A nanobody against a PIN family toxin

The starting design is a nanobody modelled against a PIN family toxin from a toxin-antitoxin system of Thermoactinomycetaceae. All structures and changes in binding described here are computed, and none is confirmed by measurement.

Target: MYLSAVVFSPSIKEMIHFILKKPEMTVILTDYILEEVERNMETKWPHKMEKWRDLRMLLFDSEHEYADIDDLKRMDLSSAPIIRDPKDQPVVYFGLLTQPDILITGDKDFQDDHIKEALPVMKPAEFRIKYMG

Starting nanobody: QVQLQESGGGLVQAGGSLRLSCAASGSVTSIDYAGWYRQAPGKQRELVAHSPRGGILLYADSVKGRFTISRDNAKNTVYLQMNSLKPEDTAVYYCNAKIPLPYFGRENYWGQGTQVTVSS

Backbone model:
Amino acid sequence: MYLSAVVFSPSIKEMIHFILKKPEMTVILTDYILEEVERNMETKWPHKMEKWRDLRMLLFDSEHEYADIDDLKRMDLSSAPIIRDPKDQPVVYFGLLTQPDILITGDKDFQDDHIKEALPVMKPAEFRIKYMG
Amino acid sequence: QVQLQESGGGLVQAGGSLRLSCAASGSVTSIDYAGWYRQAPGKQRELVAHSPRGGILLYADSVKGRFTISRDNAKNTVYLQMNSLKPEDTAVYYCNAKIPLPYFGRENYWGQGTQVTVSS
Repeated sequence: MYLSAVVFSPSIKEMIHFILKKPEMTVILTDYILEEVERNMETKWPHKMEKWRDLRMLLFDSEHEYADIDDLKRMDLSSAPIIRDPKDQPVVYFGLLTQPDILITGDKDFQDDHIKEALPVMKPAEFRIKYMG
Repeated sequence: QVQLQESGGGLVQAGGSLRLSCAASGSVTSIDYAGWYRQAPGKQRELVAHSPRGGILLYADSVKGRFTISRDNAKNTVYLQMNSLKPEDTAVYYCNAKIPLPYFGRENYWGQGTQVTVSS
């Protein structure tokens, strides 16, 4: 059966390759998350941008789920929890819309109780221990 | 081995109400996620309402205030109460449920659909 994941972390290359090898796992993509990851990588690891673009191409060539951020415009999001950093709010909405089994992120704002009650947040280190050994 | 069976569809006049039911049978441990979708002729299937973990209900803007999703976990049944129905609500309505596996992940199930027709 499938385990679907949203990944919101620029340091996740190893996890992406692992997920893509597992037929029971799939990744859910959106332009907003990919752009935020790309922006963070350009700031922190500009020398790795060619390898990131290779990984991005691999993601789109592989079996995946995709959700357009414009889909949120048709939903009533008034009951969604509010995260401290407003740049991350679309990630919260995306997680609620797509209902992944796991939302993988190292961002500390996602560890707030009201976010974890609404979304299946998992830290990258936790994912490595539980699934990658 | 789970089956979802929708019921409660039919023909109703505009302004009327219907209550859809979706009963899960078989090896149902719990219902982690429940949702209702609809598909009108010539259109793509769209999300109407869903009830994820954590109790946060989401509705499409087009049905907000008129439709209510609920569930009875003891009966493994999901409901959609549809009030103030409009001709635009005419569609086949599908139930979707995700049921946890013993170790990890969830199995995704769909019902066969039930027709709702709203006449002027």

Numbering runs sequentially along each chain and follows no antibody scheme. The nanobody's CDR2 and nearby framework lie along the target loop from M75 to P81, with backbone hydrogen bonds to target R74, D76 and S79. Its CDR1 meets target Q99, and CDR3 reaches the target's N-terminus and D101. Each candidate alters the parent, the best nanobody so far.

The first candidate changes H to K at position 50 and G to A at 54, both in CDR2. H50 hydrogen-bonds to the backbone of target L96 and rests on L97, while G54 grazes target E117. The pair is predicted to weaken binding. No reliable pose emerges; a flexible, charged lysine may suit these leucines poorly.

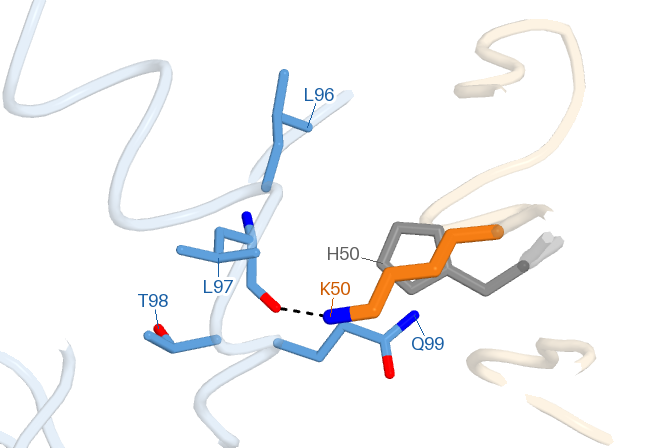
H to K at 50 near target L96 and L97, with the old side chain gray, the new one orange and target residues blue. Dashes in these pictures mark polar contacts in a single prediction; the text follows the consensus of the predictions, so the two can differ.

In CDR3, G to D at position 105 comes with R to H at 106. G105 skims target L3 and D101, while R106 forms a salt bridge with D101 and a hydrogen bond to the target's Q99 backbone. The result is likely a looser binder. Its placement is uncertain, but shortening the cationic side chain and adding an acid near target D101 could both hurt.

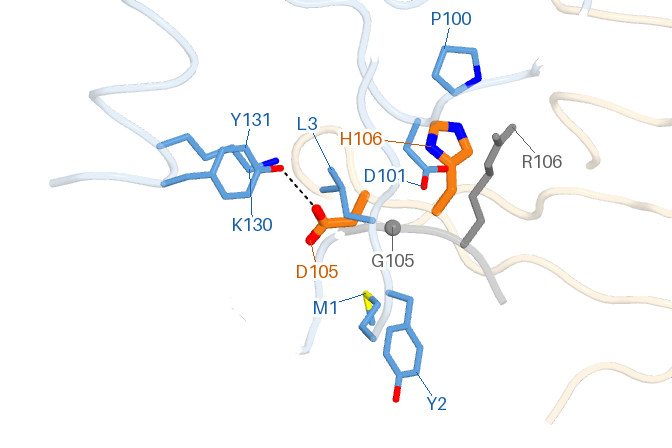
R to H at 106 and G to D at 105 near target L3 and D101.

Another candidate combines Y to K at position 33, in CDR1, with E to D at 107, in CDR3. Y33 lies against target Q99, and E107 brushes target M1. The predicted effect is reduced binding. No pose is dependable, perhaps because lysine lacks the flat ring that covers the glutamine.

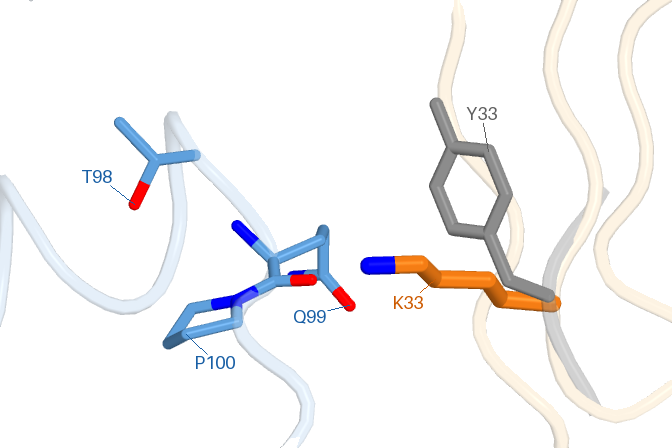
Y to K at 33, laid onto the parent's pose near target Q99.

G to T at position 54 and G to A at 105 replace glycines lying lightly against target E117 and D101, respectively. The computed verdict is detrimental. The complex is poorly defined, and either loop may need glycine's small size or backbone freedom.

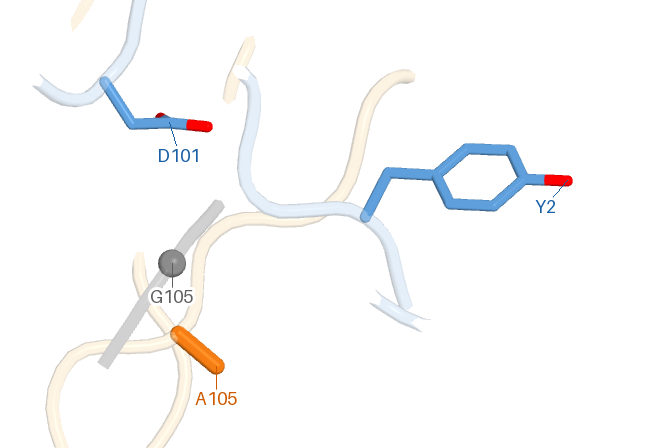
G to A at 105, laid onto the parent's pose near target Y2 and D101.

H to Y at position 50 accompanies R to I at 53. H50 meets target L96 and L97, and R53 leans on target P120. Predicted affinity falls, with no convincing pose. Tyrosine may be too long to reproduce histidine's hydrogen bond, though losing the arginine could also matter.

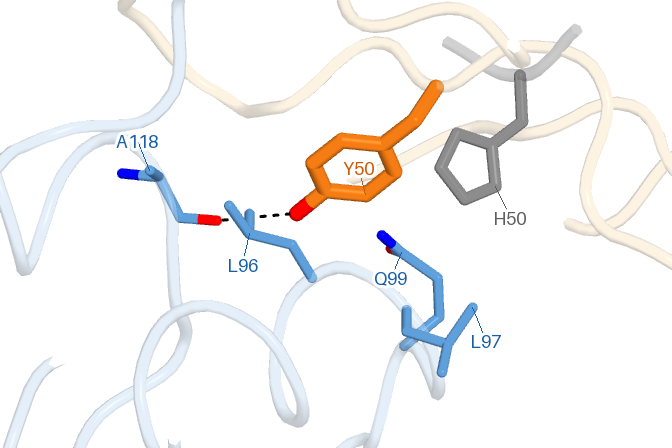
H to Y at 50 near target L96, L97 and Q99.

L to I at position 58 joins F to P at 104. L58 sits against target L96, and F104 against target L3 and Y131. The pair is predicted to strengthen binding and becomes the parent. I58 now meets target M75 and L77, while P104 keeps only Y131. Proline may stiffen CDR3 helpfully, but this comparison cannot separate the substitutions.

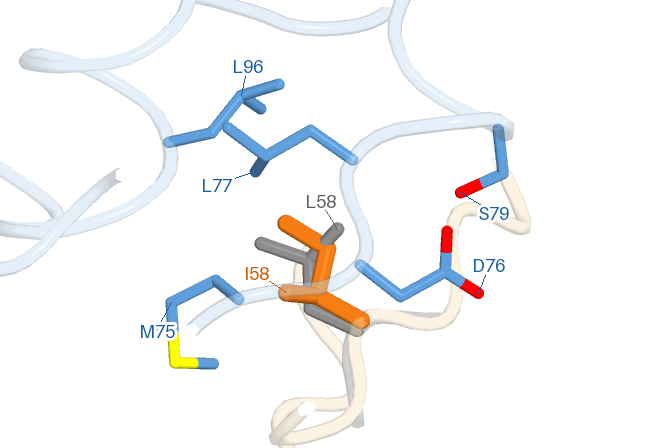
L to I at 58 near target M75, L77 and L96.

Next come L to I at position 57 and L to R at 101. L57 makes a backbone hydrogen bond to target S79, and L101 touches target M1. This is likely a tighter binder, and both substitutions carry forward. I57 keeps the bond, R101 lies against target Y2, and nanobody P52 and A60 pick up contacts with target Q99 and M75, respectively. Arginine's flat, charged end can pair well with an aromatic ring, which may contribute.

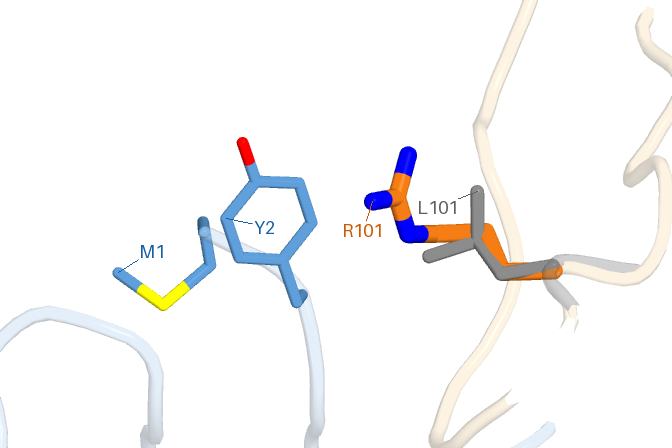
L to R at 101 near target M1 and Y2.

Y to F at position 33 is paired with R to L at 106. Y33 covers target Q99, while R106 bonds to the target backbone at Q99 and P100 and pairs with D101. The modelled effect is a sharp reduction in binding, without a trustworthy pose. Leucine cannot make arginine's polar side-chain bonds, and the missing tyrosine hydroxyl may add to the cost.

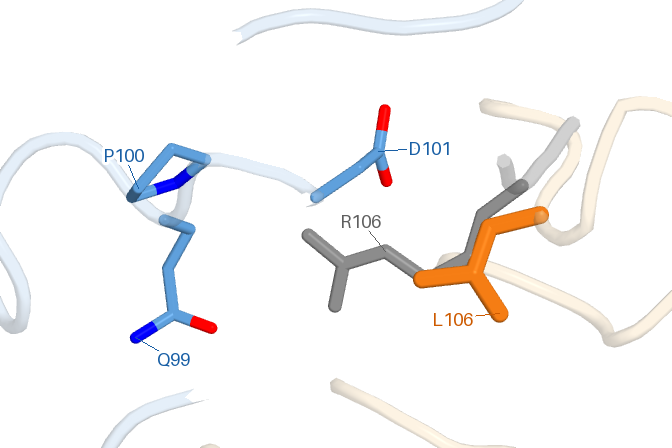
R to L at 106, laid onto the parent's pose near target Q99, P100 and D101.

I to P at position 56 comes with Y to S at 103. I56 contacts target S79 and A118, whereas Y103 only skims target K130 and Y131. The prediction is favorable, making this the new parent. P56 nestles against target S79 and L96, and S103 has no lasting contact. Proline may steady the CDR2 turn, while the tyrosine appears dispensable.

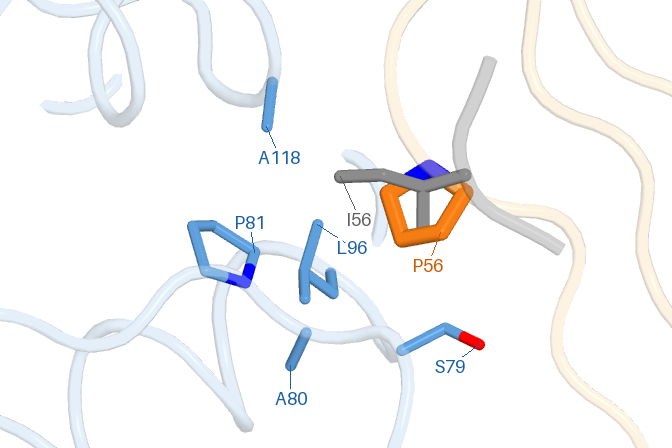
I to P at 56 near target S79, L96 and A118.

A further candidate changes Y to L at position 33 and R to W at 101, residues that rest on target Q99 and Y2, respectively. Predicted affinity falls steeply, and the pose is unresolved. Both substitutions trade polar groups for hydrophobic surface, which these partners may not reward.

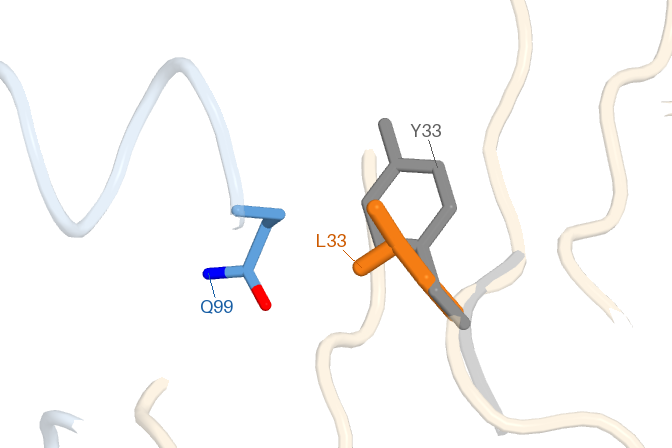
Y to L at 33, laid onto the parent's pose near target Q99.

Y to K at position 33 returns, now with K to I at 98 in CDR3. Y33 presses on target Q99, which K98 only grazes. The pair is predicted to weaken binding greatly, leaving no credible pose. Every replacement of Y33 accompanies a loss, suggesting that both ring and hydroxyl matter, although none is tested alone.

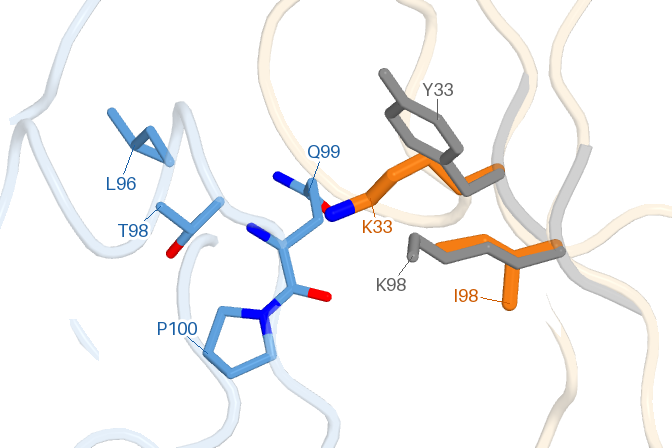
Y to K at 33 and K to I at 98, laid onto the parent's pose near target Q99.

G to N at position 55 alters a CDR2 residue in faint contact with target E117 and A118. It likely makes a far looser binder. No pose is well supported, and here one substitution is responsible. The turn may require glycine's backbone angles or lack room for a side chain.

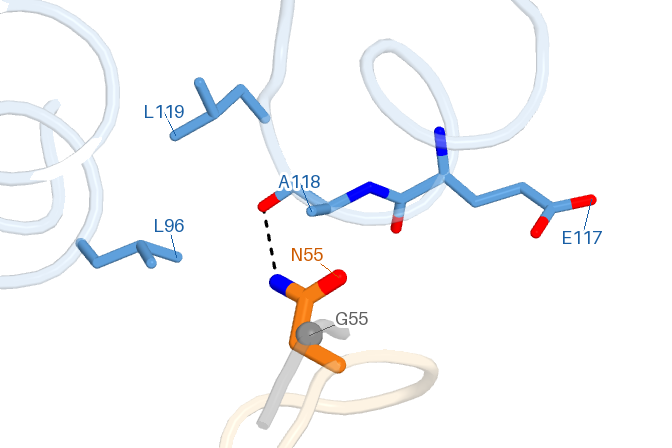
G to N at 55 near target E117 and A118.

P to F at position 52 accompanies R to K at 101. P52 sits on target Q99, and R101 on target Y2. The computed effect is much reduced binding, with no settled placement. Phenylalanine could crowd the interface, and lysine keeps arginine's charge but loses its flat end.

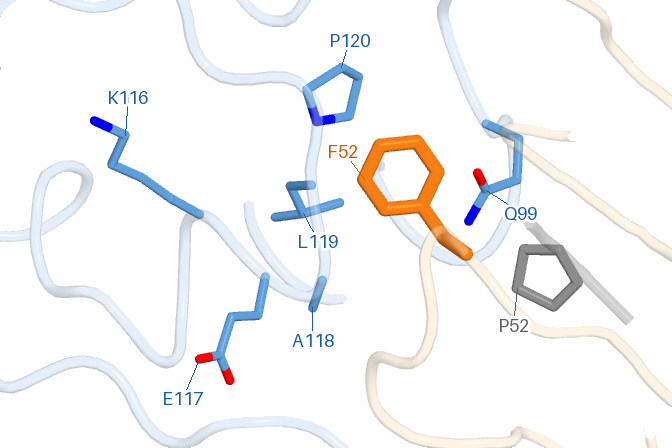
P to F at 52 near target Q99, E117 and A118.

I to L at position 58 restores the starting residue, replacing an isoleucine that touches target M75, L77 and L96. The computed verdict is beneficial, and this becomes the parent. L58 keeps target L77 and L96, while both it and nanobody A60 give up M75. Leucine's shape presumably fits better despite touching less. This hints that proline at 104 drove the earlier paired gain, though the background has since changed.

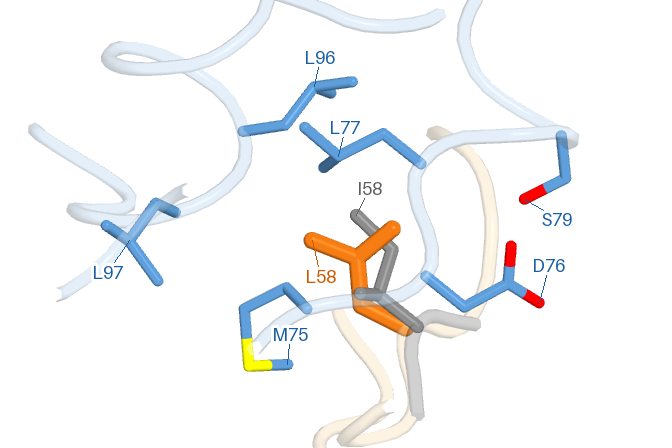
I to L at 58 near target M75, L77 and L96.

G to S at position 54 is combined with L to I at 58. G54 brushes target E117 and A118, and L58 contacts target L77 and L96. Predicted affinity drops sharply. S54 stays in light contact, I58 adds target M75 and L97, and nanobody A60 regains M75. These extra contacts do not explain the loss, which agrees with the preference for leucine at 58 and possibly glycine at 54.

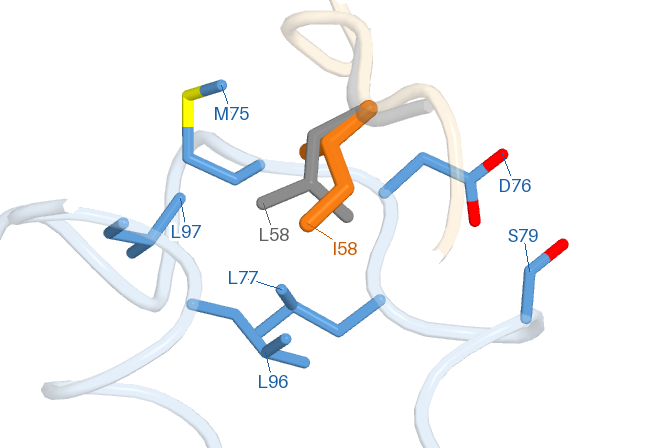
L to I at 58 near target M75, L77, L96 and L97.

Y to F at position 59 comes with G to K at 105. Y59 shares a backbone hydrogen bond with target D76, and G105 skims target Y2, L3 and D101. The pair is predicted to weaken binding greatly. F59 keeps the bond, K105 merely grazes target Y2 and E63, and nanobody D61 no longer rests against target R74. Lysine may disturb CDR3, but the missing hydroxyl at 59 cannot be excluded.

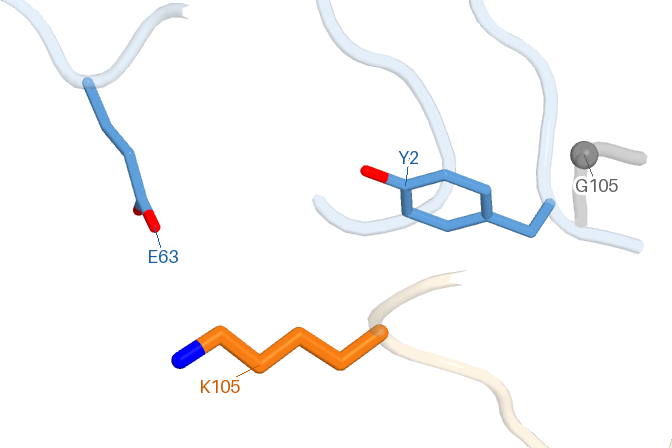
G to K at 105 near target Y2 and E63, with the parent laid onto the candidate's pose.

The best design overall is the candidate that restores L58: QVQLQESGGGLVQAGGSLRLSCAASGSVTSIDYAGWYRQAPGKQRELVAHSPRGGPILYADSVKGRFTISRDNAKNTVYLQMNSLKPEDTAVYYCNAKIPRPSPGRENYWGQGTQVTVSS

It differs from the start by P56, I57, R101, S103 and P104, and is predicted to bind far better, with a well-defined interface.

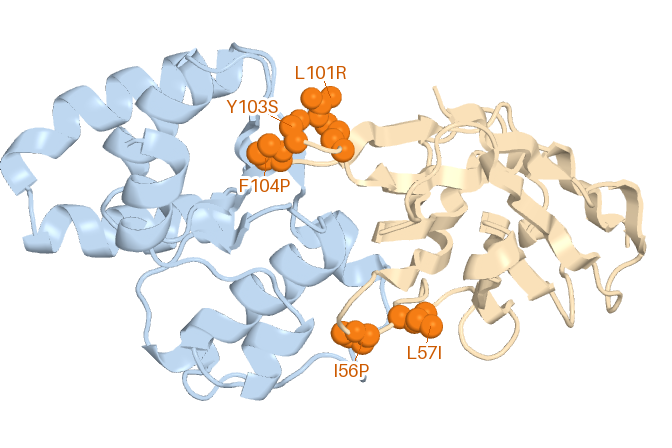
The final complex, with the target pale blue, the nanobody pale orange and side chains that differ from the start as orange spheres.

The predictions favor a binder with compact nonpolar side chains along the target's 75 to 81 loop and L96: leucine at 47, proline at 56, and leucine rather than isoleucine at 58. Backbone bonds from nanobody Y59 and D61 hold this edge, with K64 countering target D76. Around target L96, L97 and Q99, the favored set is tyrosine at 33, histidine at 50 and proline at 52. In CDR3 it is arginine at 101 against target Y2 and arginine at 106 against target D101, with no apparent need for aromatic rings at 103 or 104.

The predictions argue against replacing these polar anchors or adding side chains at nanobody glycines 54, 55 and 105. Only the preferences at 55 and 58 rest on single substitutions, so the others remain more tentative.